Client: The target is the CRISPR type III-B/RAMP module-associated protein Cmr5 from Bacillota: MMSNRPISTIEGGRASFAFSEVKKFVETHREHAKDYRSYVKKMPAMIQVNGLGQTLAFYYSKKNKKAYYEIYQTITSWLKKEFPQFFTKEQTLVEVVINLDSSDYRMFTIEVMALLNWMRKFVDGMVEVKEGES

The starting nanobody, numbered sequentially along the chain, is: QVQLVESGGGLVQAGGSLRLSCAASGFTVTIDQEAWYRQAPGKEREWVAAIITSDGSTKYADSVKGRFTISRDNAKNTVYLQMNSLKPEDTAVYYCYVYAGRDYWGQGTQVTVSA

Predicted structure:
Amino acid sequence: MMSNRPISTIEGGRASFAFSEVKKFVETHREHAKDYRSYVKKMPAMIQVNGLGQTLAFYYSKKNKKAYYEIYQTITSWLKKEFPQFFTKEQTLVEVVINLDSSDYRMFTIEVMALLNWMRKFVDGMVEVKEGES
Amino acid sequence: QVQLVESGGGLVQAGGSLRLSCAASGFTVTIDQEAWYRQAPGKEREWVAAIITSDGSTKYADSVKGRFTISRDNAKNTVYLQMNSLKPEDTAVYYCYVYAGRDYWGQGTQVTVSA
């Protein structure tokens, strides 16, 4: 069972951050909510198959699409909060990630996967899905 | 329109204390994170301390833990860095940093710690 602490402190605030970011997107970009849900839900498998760096590069390459862009930015914002020591200059998240040594790369990957797990749960609760959509 | 106004830098003897301030104004969105970075001559900029606005949690670089304290006055929209037990190695330009949907950097304030 998870801690009795308020959701705002669960896993260092990860659940609260994920909730706020998902809620903000869904409420302000309703026309993109289904795409957002789809892209949040597919990202963990992409990371497992292709790795964090390649998956982030793919999402960044789609930055002209609001749902892809905002997922990338949410992950960027969270990692800046968790690991500020790696964001010392003007770099994209992809640039930071591809220059990490293997232990730091694993640490980032674990953290991104943990964040996405919360985002998946919240997007499932906030976005209606027609039968047959994932 | 957005402004970060830093103050409190200066010259201090080793073992002394300084308090840096960074007053933030003009933000139309919620500030998510505030931090201090520093850059010594000939070195890369490095992170010093951060505070998360939503829950007040703080983090510190190993080199400053126990000596520096980051804090925030929500009413004044101002972040502070209390620097105690200063060492010559702390000599650097200190930069205020704010994240609020994008990065905002201050102009920097010089801190010089003499032996």

Consultant: All structures and binding effects here are computed and would need experiments to confirm them.

Client: What's the likely effect of Q33D in the first round?

Consultant: Likely a large loss in binding. The binder's Gln33, in CDR1, only grazes the target's Lys80, Lys81 and Pro84. An acid might seem suited to those lysines, yet the aspartate variant has no reliable pose. The site may need a neutral amide.

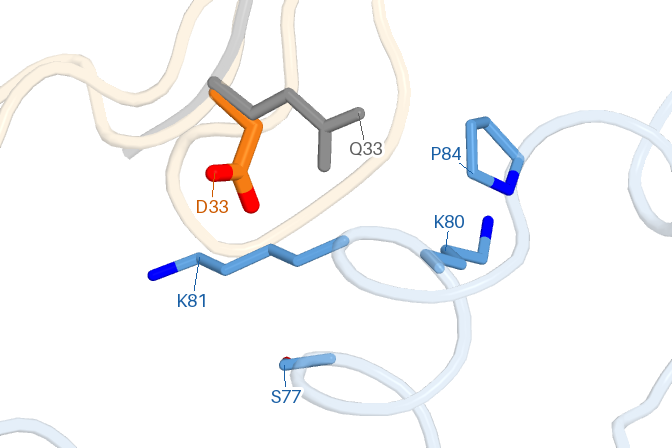
Q33D overlaid on the earlier pose, with the old side chain gray, the new one orange, and target Ser77, Lys80, Lys81 and Pro84 blue. These views use one predicted model apiece and draw its polar contacts as dashes; the text goes by what most predictions agree on, which may be fewer bonds.

Client: Is Y97Q beneficial, detrimental or neutral?

Consultant: Strongly detrimental, by prediction. The binder's Tyr97, in CDR3, lightly brushes the target's Lys80, and with glutamine no convincing complex emerges. So faint a contact hardly explains this, though the ring may support its neighbors.

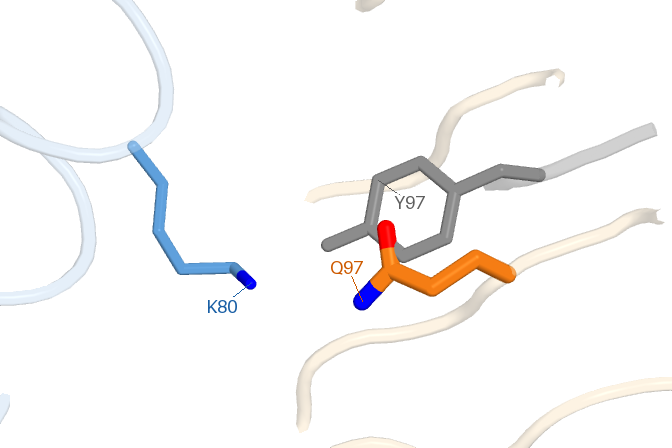
Y97Q beside the target's Lys80.

Client: Does the D32E variant bind more tightly than the best design so far?

Consultant: Yes, it is predicted to, and the substitution is kept. In CDR1, Asp32 scarcely meets the target's Lys81, whereas Glu32 hydrogen-bonds to the target's Ser77. The extra methylene probably brings the same charge within reach of that hydroxyl.

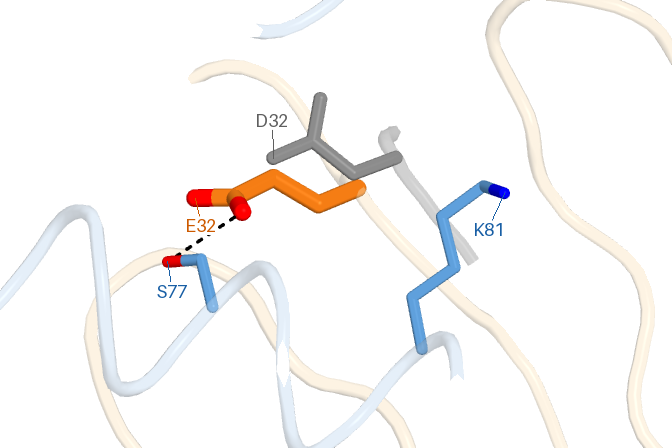
D32E with the target's Ser77 and Lys81.

Client: Does D103N make a stronger binder or a weaker one?

Consultant: A weaker one, as modelled. The binder's Asp103, in CDR3, forms a salt bridge with the target's Lys80 while lying near the like-charged Glu90. Asparagine removes that repulsion but keeps only a hydrogen bond to Lys80. Although the binder's Gln33 gains a bond to the Lys80 backbone, the salt bridge seems worth more.

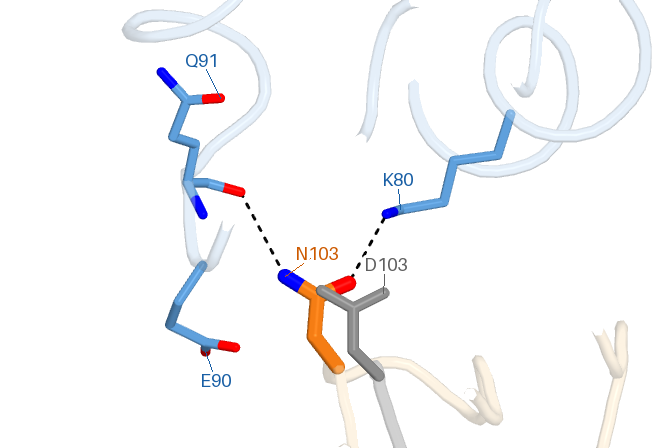
D103N with the target's Lys80, Glu90 and Gln91.

Client: What should we expect from Y99E?

Consultant: Likely a large loss in binding. Tyr99, in CDR3, hydrogen-bonds to the target's Ser77 and rests against Ser77 and Lys80. Glutamate keeps the serine contacts but loses the packing on Lys80. The binder gains a salt bridge from Glu32 to the target's Lys81 and a bond from Gln33 to the Lys80 backbone, but these apparently cannot replace a ring against the lysine's hydrocarbon stem.

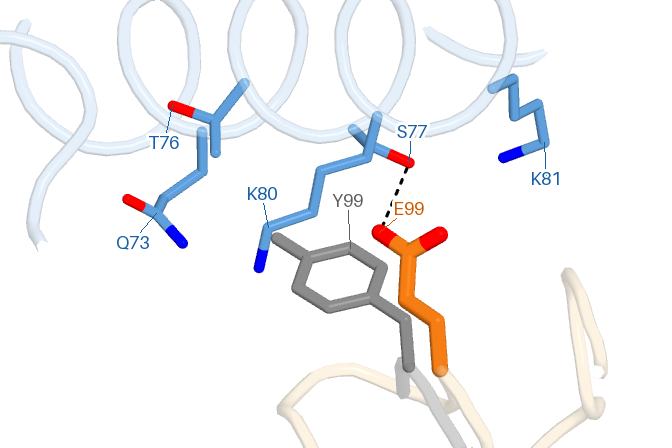
Y99E with the target's Gln73, Thr76, Ser77, Lys80 and Lys81.

Client: How would you label G101L?

Consultant: Detrimental, in the predictions. Glycine and leucine at this CDR3 position both just skim the target's Gln73, so the contacts give no explanation. The loop may need glycine's backbone freedom.

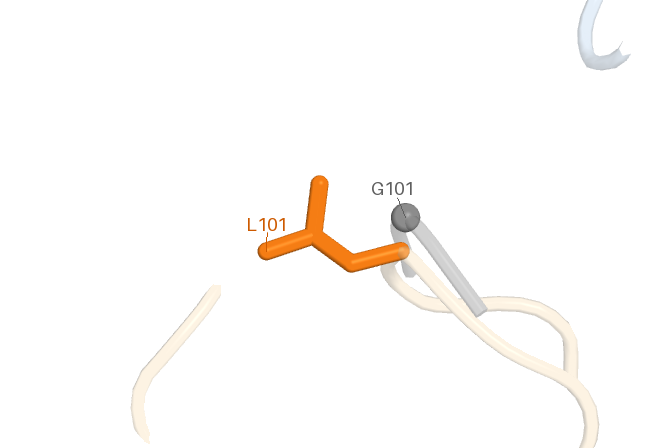
G101L, with no target residue close enough to draw.

Client: Does K59M tighten binding?

Consultant: No; predicted binding is far weaker. The binder's Lys59, in CDR2, hydrogen-bonds to the backbone of the target's Lys81 and Glu82 and forms a salt bridge with Glu82. Methionine is similar in size but has neither the charge nor the hydrogen-bond donor, which probably explains why the variant finds no dependable pose.

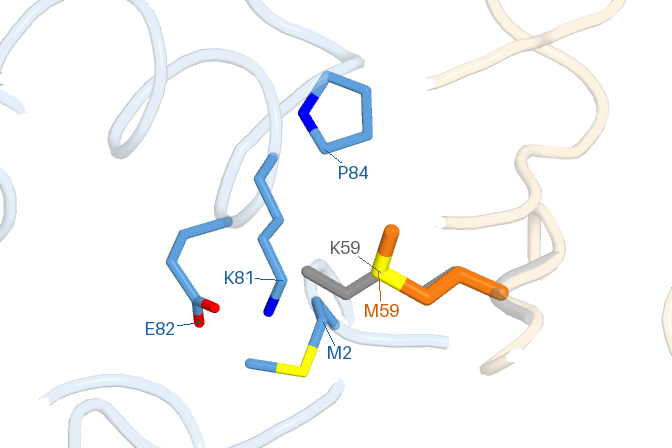
K59M overlaid on the earlier pose, with the target's Met2, Lys81, Glu82 and Pro84.

Client: Is the I52V variant stronger or weaker?

Consultant: Neither; it is expected to bind about equally, and Ile52 stays. Both side chains pack from CDR2 against the target's Lys81, so isoleucine's extra carbon seems dispensable.

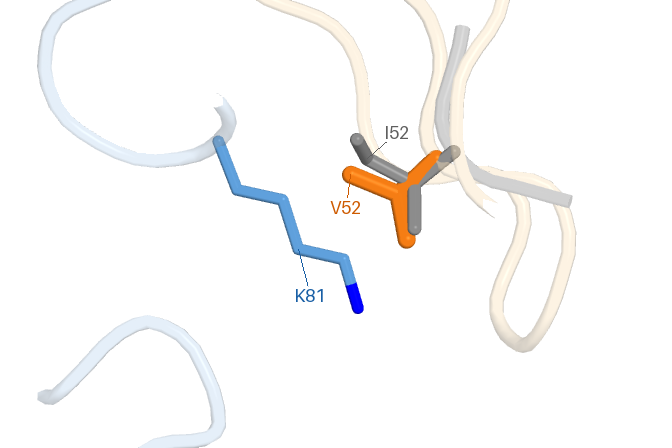
I52V beside the target's Lys81.

Client: What's the likely effect of Y97H?

Consultant: Likely a loss in binding. In the best design so far, the binder's Tyr97 hydrogen-bonds to the target's Lys80. Histidine makes no lasting contact with the target, perhaps because its smaller ring falls short.

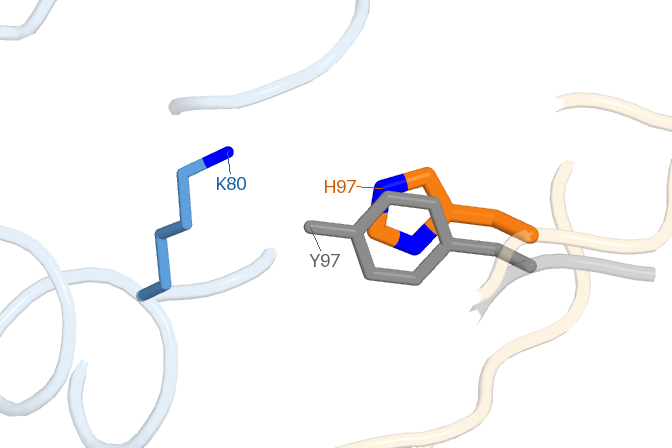
Y97H beside the target's Lys80.

Client: Which label fits T30P?

Consultant: Neutral, as computed, so Thr30 remains. Neither residue at this CDR1 position holds a contact with the target, and the loop appears to tolerate proline's rigidity.

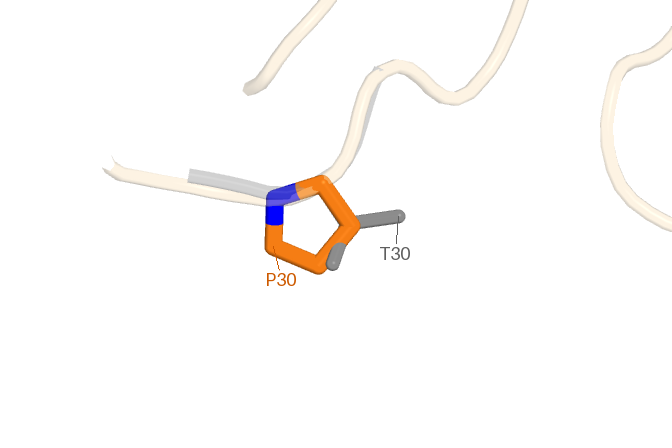
T30P, with no target residue near enough to show.

Client: Does the Y97F variant bind more tightly?

Consultant: No; binding is predicted to be much weaker, with no trustworthy pose. Phenylalanine keeps the ring but lacks the hydroxyl that bonds to the target's Lys80. Aromatic character alone seems insufficient here.

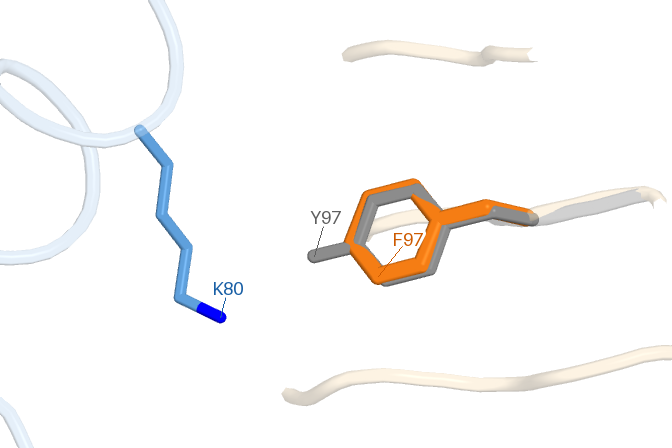
Y97F overlaid on the earlier pose, with the target's Lys80.

Client: Which way does T53P move binding?

Consultant: Toward a stronger binder, by prediction, and it joins D32E in the best design so far. Neither threonine nor proline at this CDR2 position steadily touches the target, so contacts don't account for the gain. Proline may stiffen the loop in a useful shape.

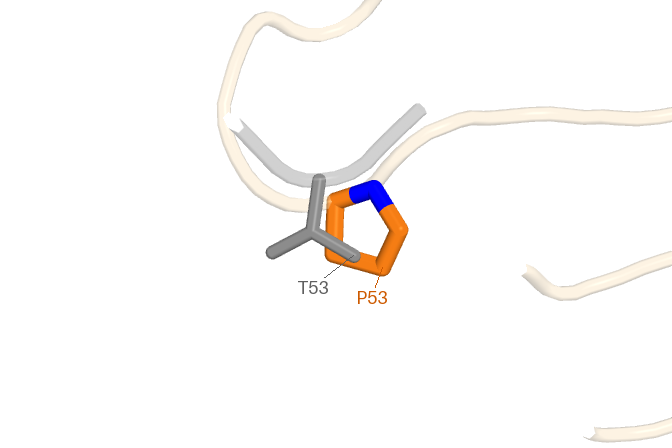
T53P, with no target residue within drawing range.

Client: What is Y99W likely to do?

Consultant: Likely a gain in binding, and it is carried forward. The binder's Tyr99 at this stage only packs against the target's Ser77 and Lys80. Tryptophan keeps both contacts, extends to Thr76 and hydrogen-bonds to Ser77, while the binder's Asp103 gains packing against the target's Glu90. Taken with the glutamate round, this suggests that this stretch of helix rewards a broad ring.

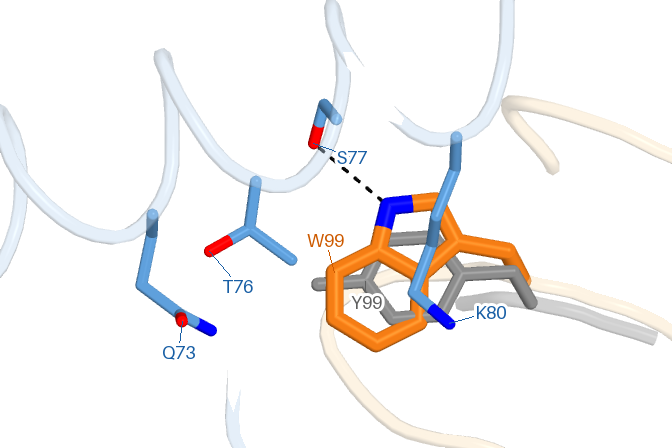
Y99W with the target's Gln73, Thr76, Ser77 and Lys80.

Client: On this updated design, is Q33D beneficial, detrimental or neutral?

Consultant: Strongly detrimental again, as modelled. The binder's Gln33 now lies against the target's Lys80 and hydrogen-bonds to its backbone. Aspartate is shorter and cannot donate a hydrogen bond to a carbonyl, and the variant yields no credible pose.

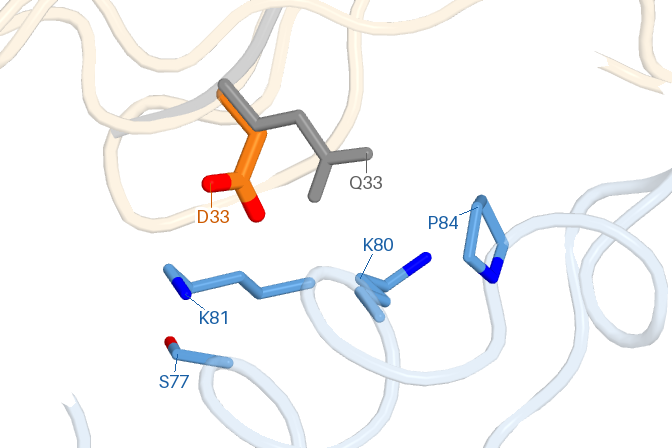
Q33D overlaid on the preceding design's pose, with the target's Ser77, Lys80, Lys81 and Pro84.

Client: Does Q33E give tighter binding?

Consultant: No; predicted binding drops sharply, and the pose is again unresolved. Glutamate matches glutamine's length, so reach alone is unlikely to be the problem. Both acids presumably suffer from placing a charge near the target's Lys80 backbone, where an amide can donate a bond.

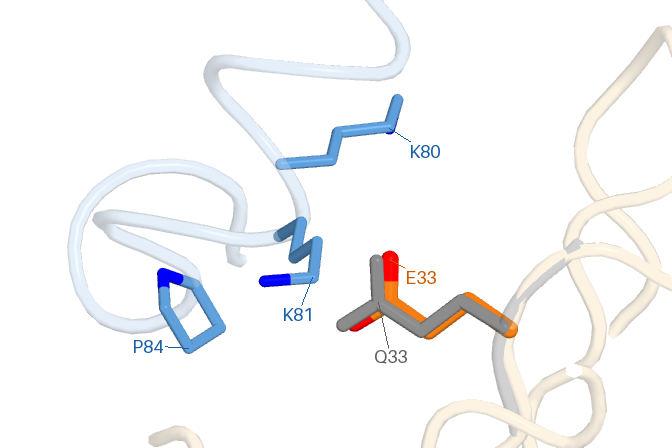
Q33E overlaid on the earlier pose, with the target's Lys80, Lys81 and Pro84.

Client: Is Y97W a stronger binder or a weaker one?

Consultant: Neither; it is computed to be about equivalent, so Tyr97 stays. Tryptophan trades the hydrogen bond to the target's Lys80 for packing against it. The binder's Gln33 gains a bond to the target's Lys81 backbone, while Asp103 loses its packing on the target's Glu90. A larger ring can apparently make up for the missing hydroxyl.

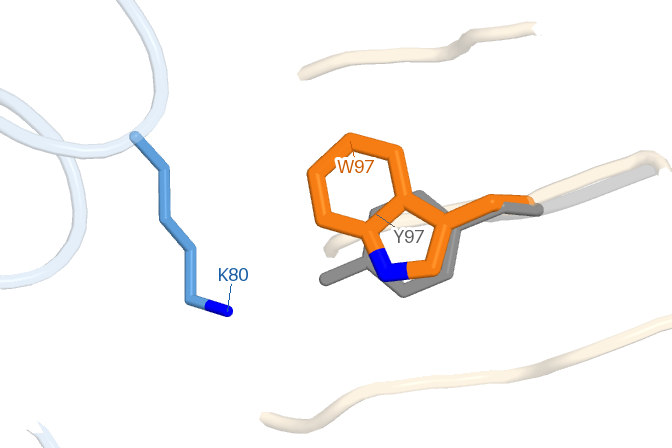
Y97W beside the target's Lys80.

Client: Which design comes out best overall?

Consultant: The D32E/T53P/Y99W variant, which has a confidently modelled interface and is predicted to bind far better than the start: QVQLVESGGGLVQAGGSLRLSCAASGFTVTIEQEAWYRQAPGKEREWVAAIIPSDGSTKYADSVKGRFTISRDNAKNTVYLQMNSLKPEDTAVYYCYVWAGRDYWGQGTQVTVSA

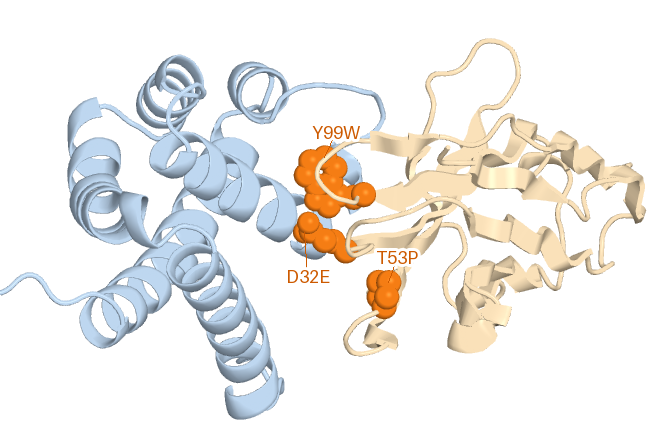
The final complex, with the target pale blue, the binder pale orange and the side chains that differ from the start as orange spheres.

Client: What does this target want from a binder?

Consultant: The predictions favor surrounding the target's Lys80, on its helix, with complementary side chains. On the binder, that means a neutral amide at 33 for the lysine's backbone, an acid at 103 for its charge, tyrosine or tryptophan at 97, and a broad ring at 99, preferably tryptophan. Glutamate at 32 reaches the target's Ser77, lysine at 59 bonds to the backbone of the target's Glu82, and isoleucine or valine at 52 covers the target's Lys81. Proline at 53 and glycine at 101 are favored, possibly for loop shape.

The binder's framework residues Tyr37, Trp47 and Trp105, untested here, complete the interface against the target's Pro84, Gln85 and the loop from Phe87 to Lys89.

The predictions argue against acids at binder positions 33 and 99 despite the nearby lysines, against removing the charge at 59 or 103, against leucine at 101, and against glutamine, histidine or phenylalanine at 97.